Side-chain preferences of a nanobody modelled against a YlxR domain

The target is a YlxR domain-containing protein from Bacillota. Its site combines helix, strand and loop residues into a hydrophobic surface bordered by charged side chains.

Target sequence: MIKKEKRIPLRKCTICGEHKDKFNLIRVVKNKDEGISVDLTYKKNGRGAYICKSMECYEKAKKSSRLKNALQSNIDEKIYEKIKEIIMNS

Starting nanobody (VHH) sequence: EVQLVESGGGVVQPGGSLRLSCAASGFTFSSLIMAWYRQAAGIERELIASIWLSGDADYVDSVKGRFTISRDNSENTMYLQMNSLRAEDTGLYYCARVDIRRPGHFYWGQGTLVTVSS

The two are predicted to dock like this:
């Protein structure tokens, strides 16, 4: 019996606009209880924005208001540090 | 070779405490985001706590305020302090690196069983 694989939903990177498998993107979520956080579960409730696992998109995110606008909230520098950790920690 | 060995599980009454340990070898522990996962009967394994390189910790709502994740990079060891245990905390507990480049590609140990019963 051939094993069937589930199809993974695509998400659009907030920075570059490319569509990728959501698990190949970094999810940042605005959650009522926690505020803004990086969502390692991909399951947290709240408005989410997705960013490529690339230094190019990271640098563009830091220099722009795109993540702030997508989440309608200020983004703590700590969030950008965690995004960088994910990209560098491979 | 990568090895992860969980320990510290046991049988405990509701309201009790346990401290789980995860001994890691075969990789550089201090450069990775690490996590604890839990698997209850009939449920897929779920991430419940994670710890960043900075030492910051994230928790799912069901354990927040009761569980504390920590790490000792010099001993290549991660811990989960579990307080105010409930029947729904019963399950197999696993430690793992968070492999964010290859989701679902984890190195799993045998796990350590936690049973909360009166």
């Amino acid at each position: 019996m051939i094993k069937k694989e589930k199809r993974i939903p695509l998400r659009k990177c907030t920075i570059c606009g490319e569509h990728k498998d959501k698990f190949n993107l970094i999810r940042v979520v605005k959650n009522k209880d926690e505020g803004i956080s990086v969502d390692l579960t991909y399951k947290k409730n709240g408005r989410g924005a997705y960013i490529c696992k690339s230094m190019e998109c990271y640098e563009k995110a830091k220099k722009s208001s795109r993540l702030k606008n997508a989440l309608q909230s200020n983004i703590d520098e700590k969030i950008y540090e965690k995004i960088k950790e994910i990209i560098m920690n491979s | 070779e990568v090895q992860l060995v969980e320990s510290g599980g046991g049988v405990v009454q509701p309201g009790g405490s346990l401290r789980l340990s995860c001994a890691a070898s075969g990789f550089t522990f201090s450069s990775l985001i690490m996590a604890w996962y839990r698997q209850a009967a009939g449920i897929e394994r779920e991430l419940i706590a994670s710890i960043w390189l900075s030492g910051d910790a994230d928790y799912v709502d069901s354990v927040k305020g009761r569980f504390t994740i920590s790490r000792d990079n010099s001993e290549n060891t991660m811990y989960l302090q579990m307080n105010s245990l409930r029947a729904e905390d019963t399950g197999l507990y696993y430690c793992a690196r968070v492999d964010i480049r290859r989701p679902g590609h984890f190195y799993w140990g045998q796990g350590t069983l936690v049973t909360v019963s009166s």

Initially, the binder's CDR2 lies against target Val38, Leu40 and a helix bearing Lys78, Lys82, Glu85 and Ile86, while CDR3 reaches target Phe23, Lys53 and Ser90. All structures and binding effects described here are computed, not measured.

Numbering is sequential along each chain and follows no antibody scheme. In the numbered paragraphs, spelled-out residues belong to the binder and three-letter names to the target. Each variant is built on and compared with the baseline, the best design so far.

1. Leucine 32 to histidine, aspartate 58 to tryptophan and isoleucine 100 to threonine alter residues that, respectively, graze Asn89, graze Val38 and Lys82, and contact Lys53 and Ile86. The set is best regarded as a predicted downgrade to binding. No reliable pose emerges, so contacts cannot explain the loss.

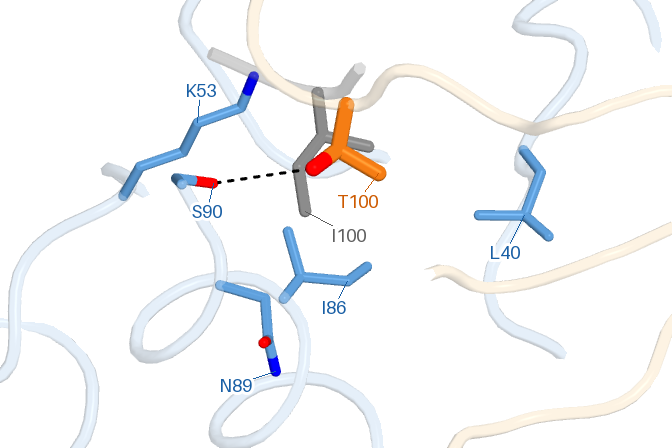
Isoleucine 100 to threonine near target Lys53 and Ile86, with the old side chain gray, the new one orange and target residues blue. Each close-up shows one of several predicted models, with close polar atoms joined by dashes; a bond that most other predictions lack is treated as absent in the text.

2. Isoleucine 33 to arginine and aspartate 56 to serine replace a contact with Ile86 and salt bridges to Lys78 and Lys82. Predicted affinity falls sharply relative to the baseline. The pose is uncertain, but added positive charge plausibly suits neither hydrophobic Ile86 nor the lysines.

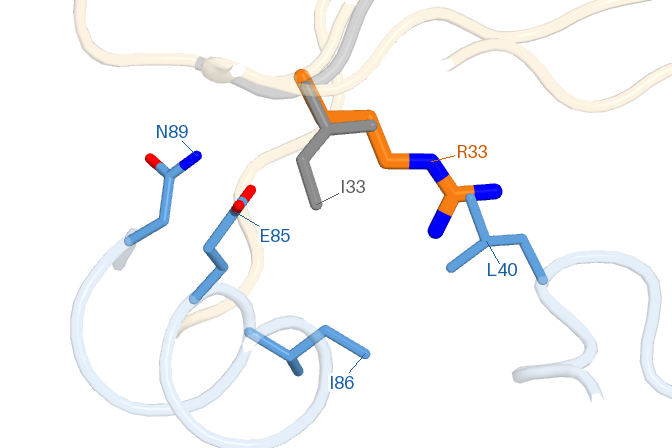
Isoleucine 33 to arginine, superposed near target Leu40 and Ile86.

3. Leucine 53 to isoleucine, isoleucine 100 to valine and arginine 101 to alanine change residues touching, in turn, Glu85, both Lys53 and Ile86, and Ser90. According to the prediction, the binder holds the target better, and this variant becomes the baseline. Isoleucine 53 keeps the packing and backbone hydrogen bond to Glu85, while the other two lose steady contact, leaving the gain unexplained.

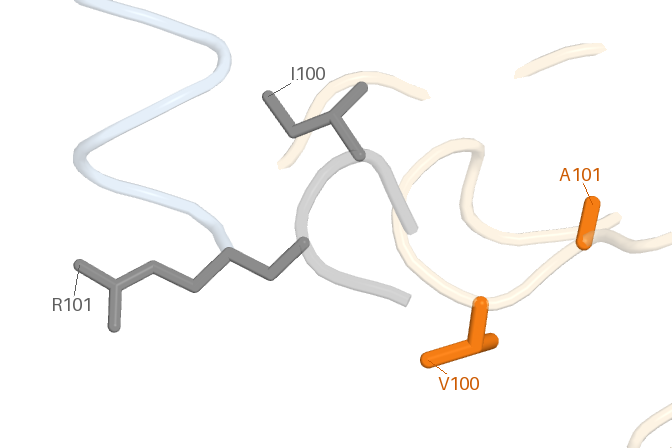
Isoleucine 100 to valine and arginine 101 to alanine, superposed, with no target residue close enough to draw.

4. Isoleucine 33 to tryptophan, serine 50 to methionine and arginine 102 to threonine affect one residue resting on Glu85 and Ile86, one brushing Leu40 and one without a steady partner. Adding them is expected to make binding much weaker. The binder cannot be placed reliably; the two larger side chains may crowd the interface.

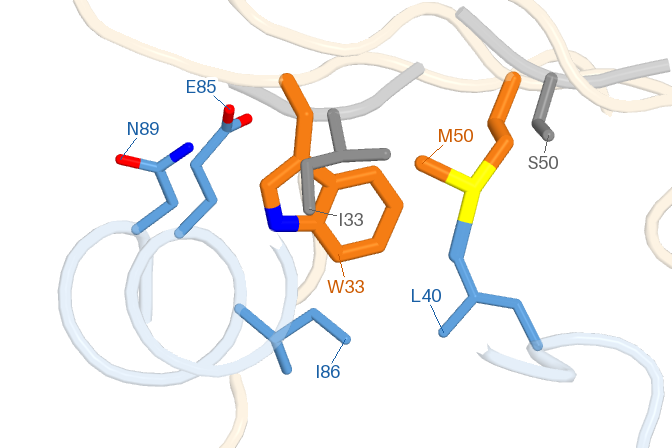
Isoleucine 33 to tryptophan and serine 50 to methionine near target Leu40 and Ile86.

5. Leucine 32 to histidine and isoleucine 33 to arginine, at the target helix, accompany tryptophan 52 to valine, which removes a ring spanning Val38, Leu40, Lys82, Glu85 and Ile86. On this prediction, binding would be far weaker. No dependable pose results, and valine is probably too small to cover that surface.

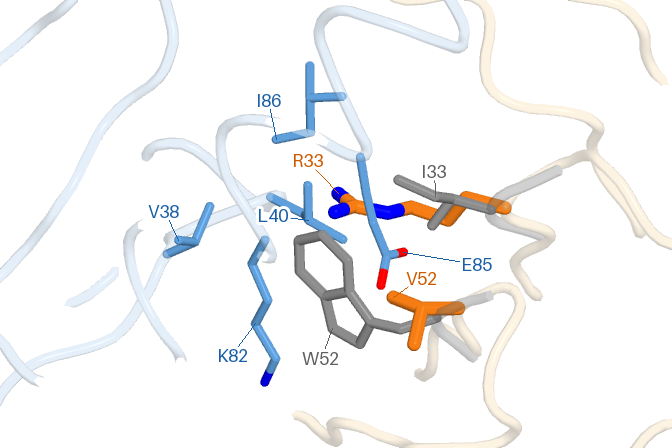
Tryptophan 52 to valine and isoleucine 33 to arginine, superposed near target Val38, Leu40 and Ile86.

6. Isoleucine 53 to threonine changes a neighbour of Glu85, and alanine 101 to arginine a residue without steady contact. Computed affinity turns out about unchanged, and the baseline stays. Threonine adds a hydrogen bond to Glu85 and arginine meets Ser90. Such polar contacts may barely repay the cost of displacing water.

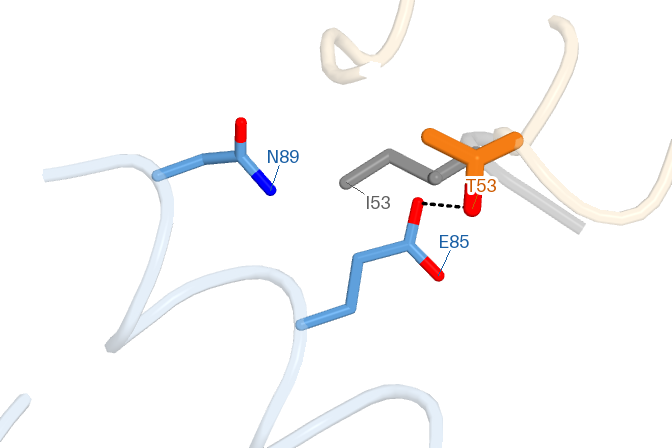
Isoleucine 53 to threonine near target Glu85 and Asn89.

7. Tryptophan 52 to arginine, valine 98 to leucine and proline 103 to phenylalanine alter the packing on the patch around Ile86, on Leu40 and on Phe23. This counts as a large predicted downgrade. The pose is unresolved, though a charged arginine seems poorly suited to replace the indole ring.

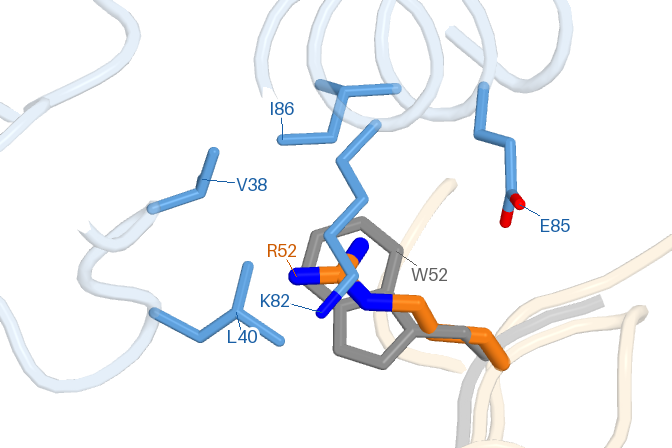
Tryptophan 52 to arginine, superposed near target Leu40, Lys82 and Ile86.

8. Leucine 32 to tyrosine, aspartate 99 to asparagine and proline 103 to leucine replace residues that graze Asn89, lack a steady partner and rest on Phe23, respectively. Modelled affinity increases, and all three enter the baseline. Only leucine 103 engages the target, forming a backbone hydrogen bond with Phe23 and packing against Ile26, Tyr42, Lys53 and Ile86. This broader burial may outweigh the contacts lost by isoleucine 33 and lysine 64.

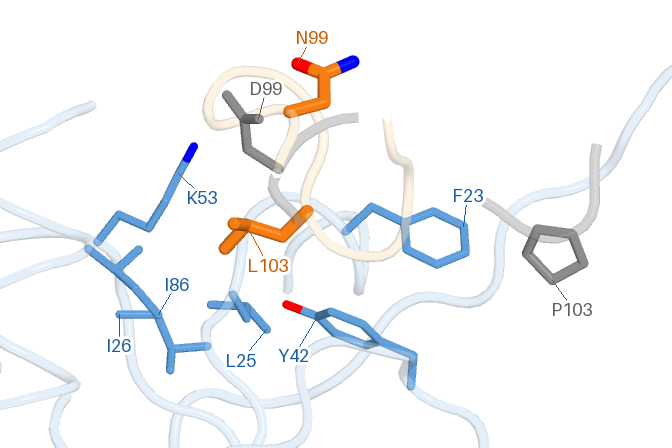
Proline 103 to leucine and aspartate 99 to asparagine, superposed near target Phe23, Ile26 and Tyr42.

9. Tryptophan 52 to phenylalanine and leucine 103 to proline shrink two broadly packed residues, while histidine 105 to asparagine changes a partner of Phe23. The prediction makes this binder much worse at holding the target. The pose shifts, phenylalanine misses Val38, and positions 103 and 105 disengage, suggesting that both loops lose support.

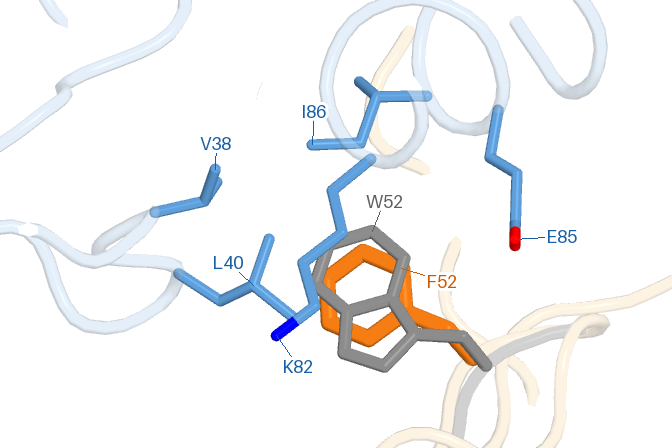
Tryptophan 52 to phenylalanine near target Val38, Leu40 and Ile86.

10. Tryptophan 52 to phenylalanine and leucine 103 to proline now accompany isoleucine 53 to leucine, at a position touching Glu85 and Asn89. Together they are expected to weaken binding greatly. Proline meets Phe23 and Tyr42, but position 52 loses Val38 and position 53 loses Asn89, so thinner CDR2 packing may contribute.

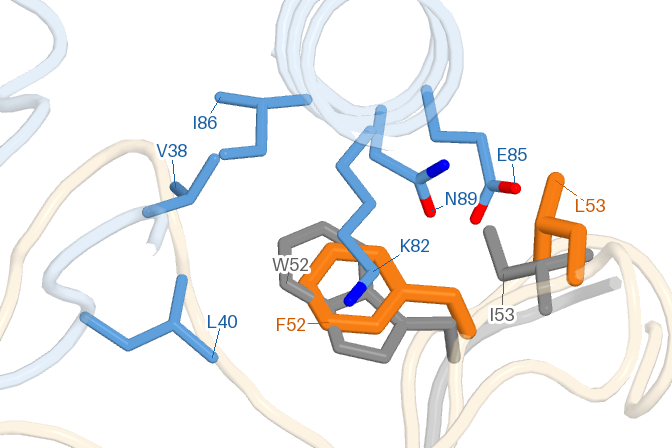
Tryptophan 52 to phenylalanine and isoleucine 53 to leucine near target Val38, Glu85 and Asn89.

11. Isoleucine 53 to leucine, beside Glu85 and Asn89, is paired with histidine 105 to asparagine, beside Phe23. On this prediction, binding would be much weaker. Leucine keeps Glu85 but releases Asn89, and asparagine leaves Phe23. Serine 54 also loses its backbone hydrogen bond to Glu85, hinting at a disturbed CDR2.

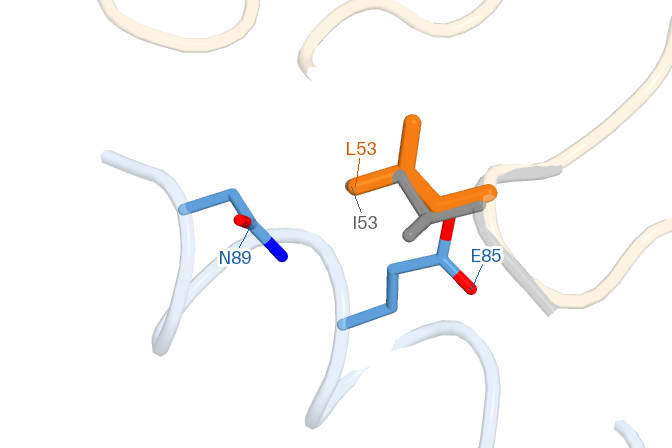
Isoleucine 53 to leucine near target Glu85 and Asn89.

12. Leucine 103 to proline removes the side chain lying among Ile26, Tyr42, Lys53 and Ile86, and phenylalanine 106 to asparagine removes a ring from Leu40. Predicted affinity turns out higher, and both are carried forward. Proline rests on Phe23 and Tyr42, while asparagine has no steady partner. Serine 54 gains a hydrogen bond to Glu85 and valine 100 reaches Ile86, so the binder may seat better overall.

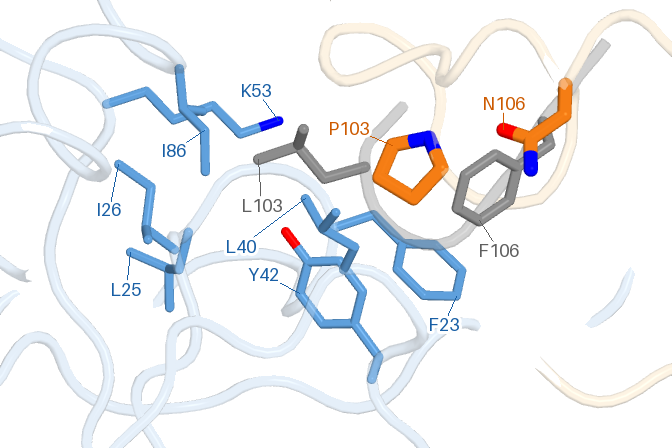
Leucine 103 to proline and phenylalanine 106 to asparagine near target Phe23, Leu40 and Tyr42.

13. Serine 54 to asparagine, aspartate 58 to glutamine and valine 98 to phenylalanine affect hydrogen bonds to Glu85, a salt bridge to Lys82 and packing on Leu40. They amount to a major downgrade in modelled binding. Phenylalanine still meets Leu40, but asparagine disengages and glutamine bonds instead to the Val38 backbone, probably a poor exchange for two charged partners.

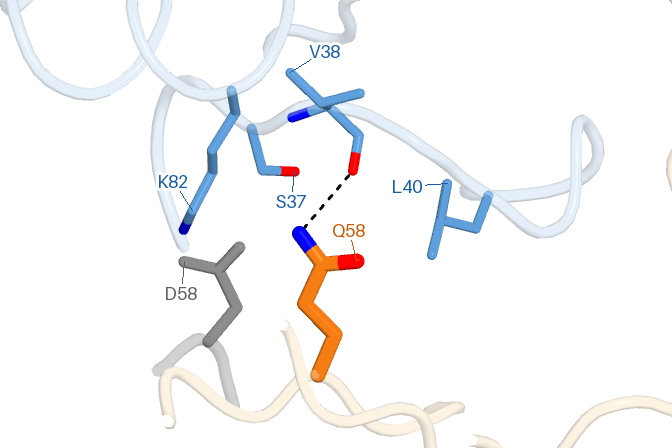
Aspartate 58 to glutamine near target Val38 and Lys82.

14. Tryptophan 52 to tyrosine, isoleucine 53 to leucine and alanine 101 to serine change residues on the hydrophobic patch, Glu85 and Ser90. Computed affinity drops far below the baseline. Leucine keeps Glu85 and serine only skims the target. Tyrosine retains just Lys82 and Glu85, perhaps because its hydroxyl fits the nonpolar surface poorly.

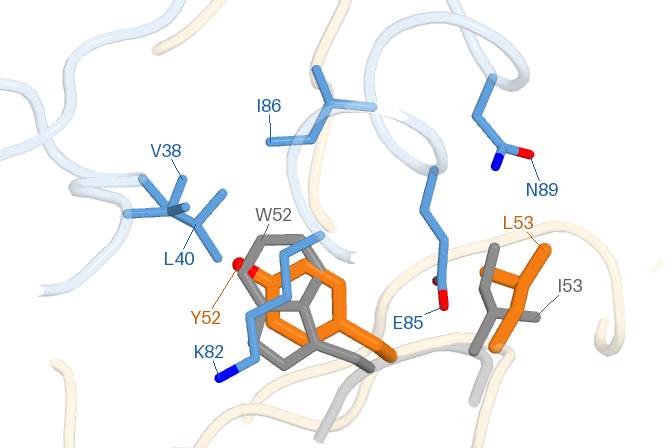
Tryptophan 52 to tyrosine and isoleucine 53 to leucine near target Leu40, Lys82 and Glu85.

15. Tryptophan 52 to glutamine, isoleucine 53 to arginine and proline 103 to valine replace partners of the hydrophobic patch, Glu85, and the Phe23 and Tyr42 pair. According to the prediction, the binder holds the target far less well. No trustworthy pose is found; loss of nonpolar surface in CDR2 is one plausible cause.

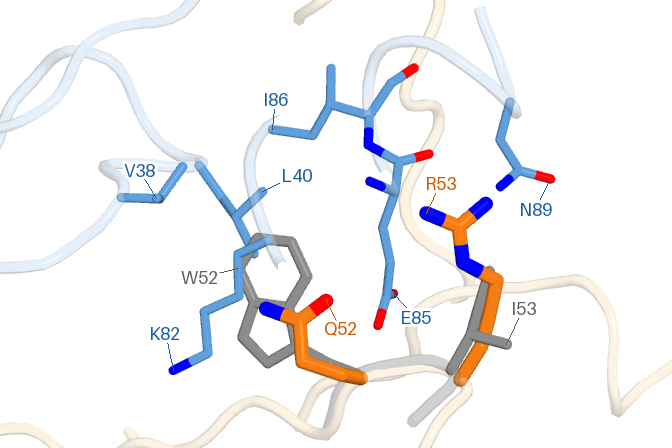
Tryptophan 52 to glutamine and isoleucine 53 to arginine, superposed near target Leu40, Glu85 and Ile86.

16. Tryptophan 52 to phenylalanine, on the hydrophobic patch, joins serine 54 to arginine, at Glu85, and alanine 57 to threonine, at a position without steady contact. Adding these is expected to weaken binding. Arginine keeps the backbone bond to Glu85 and forms a salt bridge with Glu81, while threonine grazes Lys82. This apparently cannot offset phenylalanine missing Val38 and aspartate 56 losing its bridge to Lys82.

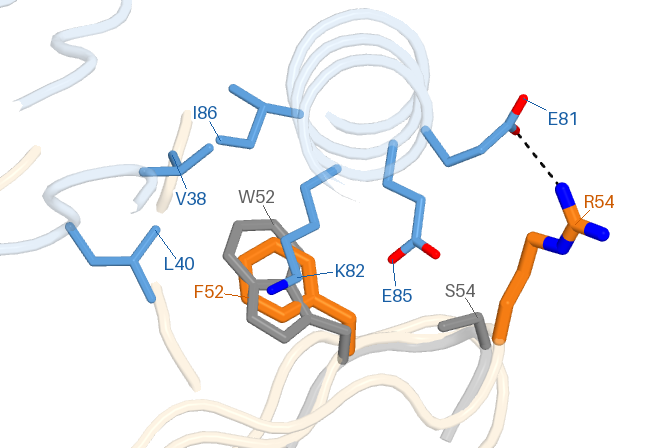
Tryptophan 52 to phenylalanine and serine 54 to arginine near target Val38, Glu81 and Glu85.

17. Isoleucine 53 to tryptophan and serine 54 to glycine change two residues hydrogen-bonded to Glu85. On this prediction, they would make binding far weaker. The new ring covers Glu85, Ile86 and Asn89, but both positions lose their hydrogen bonds, which extra bulk seemingly cannot replace.

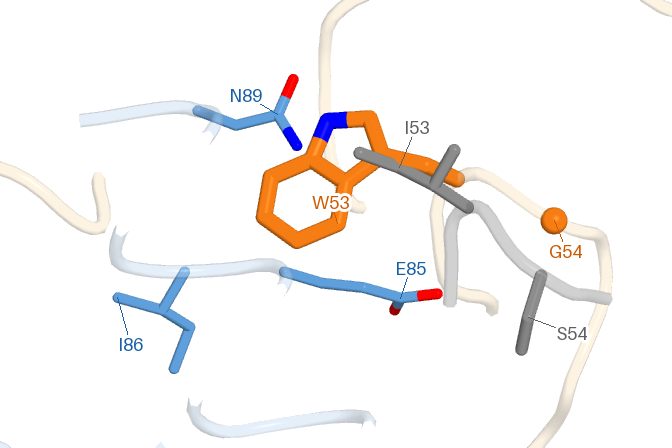
Isoleucine 53 to tryptophan and serine 54 to glycine near target Glu85, Ile86 and Asn89.

18. Serine 50 to aspartate, aspartate 58 to glutamate and proline 103 to glycine alter a light contact with Leu40, a salt bridge to Lys82, and packing on Phe23 and Tyr42. Modelled affinity turns out much lower. The bridge survives, but aspartate 50 sets a charge against Leu40, glycine scarcely reaches the rings, and serine 54 releases Glu85. Any of these could be costly.

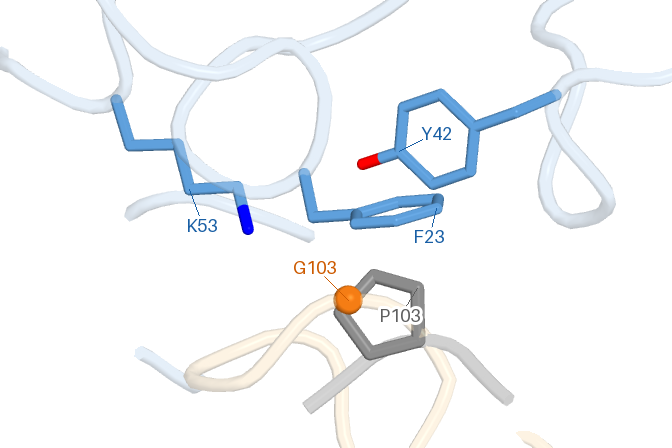
Proline 103 to glycine near target Phe23, Tyr42 and Lys53.

19. Serine 31 to leucine, alanine 101 to aspartate and proline 103 to asparagine replace residues that graze Asn89, touch Ser90, and lie on Phe23 and Tyr42. The result is a large predicted downgrade. Leucine and aspartate make only glancing contacts and asparagine no steady ones, suggesting that the more polar CDR3 loses its footing.

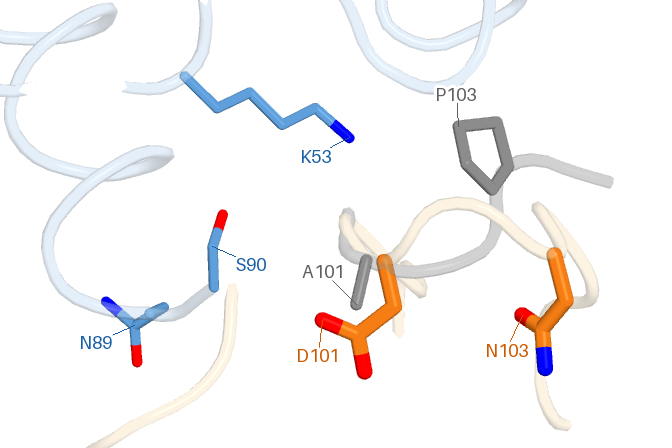
Proline 103 to asparagine and alanine 101 to aspartate, superposed near target Lys53, Asn89 and Ser90.

The best design overall is variant 12, which has a confidently modelled interface and is predicted to bind far better than the start. It carries leucine 32 to tyrosine, leucine 53 to isoleucine, aspartate 99 to asparagine, isoleucine 100 to valine, arginine 101 to alanine and phenylalanine 106 to asparagine.

Final sequence: EVQLVESGGGVVQPGGSLRLSCAASGFTFSSYIMAWYRQAAGIERELIASIWISGDADYVDSVKGRFTISRDNSENTMYLQMNSLRAEDTGLYYCARVNVARPGHNYWGQGTLVTVSS

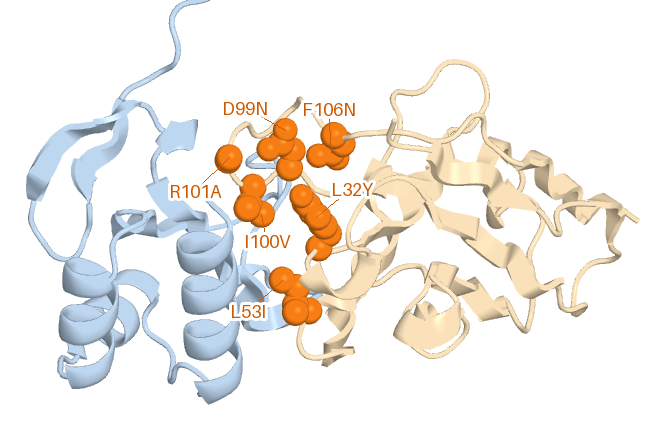
The final complex, with the target pale blue, the binder pale orange and side chains that differ from the start as orange spheres.

Because every variant combines mutations, the preference at any one position is an inference. The predictions most consistently favor binder Trp52, whose large ring spans target Val38, Leu40 and the helix; every variant replacing it fares worse, even with another aromatic residue. Beside it, they favor a beta-branched residue at binder position 53 and serine at 54, both hydrogen-bonded to target Glu85, with acidic residues at binder positions 56 and 58 facing target Lys78 and Lys82.

In CDR3 the predictions favor compact nonpolar side chains: binder Val98 on target Leu40, binder Val100 on target Ile86, and binder Pro103 on target Phe23 and Tyr42, although leucine also serves at 103. They disfavor combinations that put bulk or charge at binder positions 33 and 50, place glycine or a polar residue at 103, or give up the hydrogen bonds to target Glu85.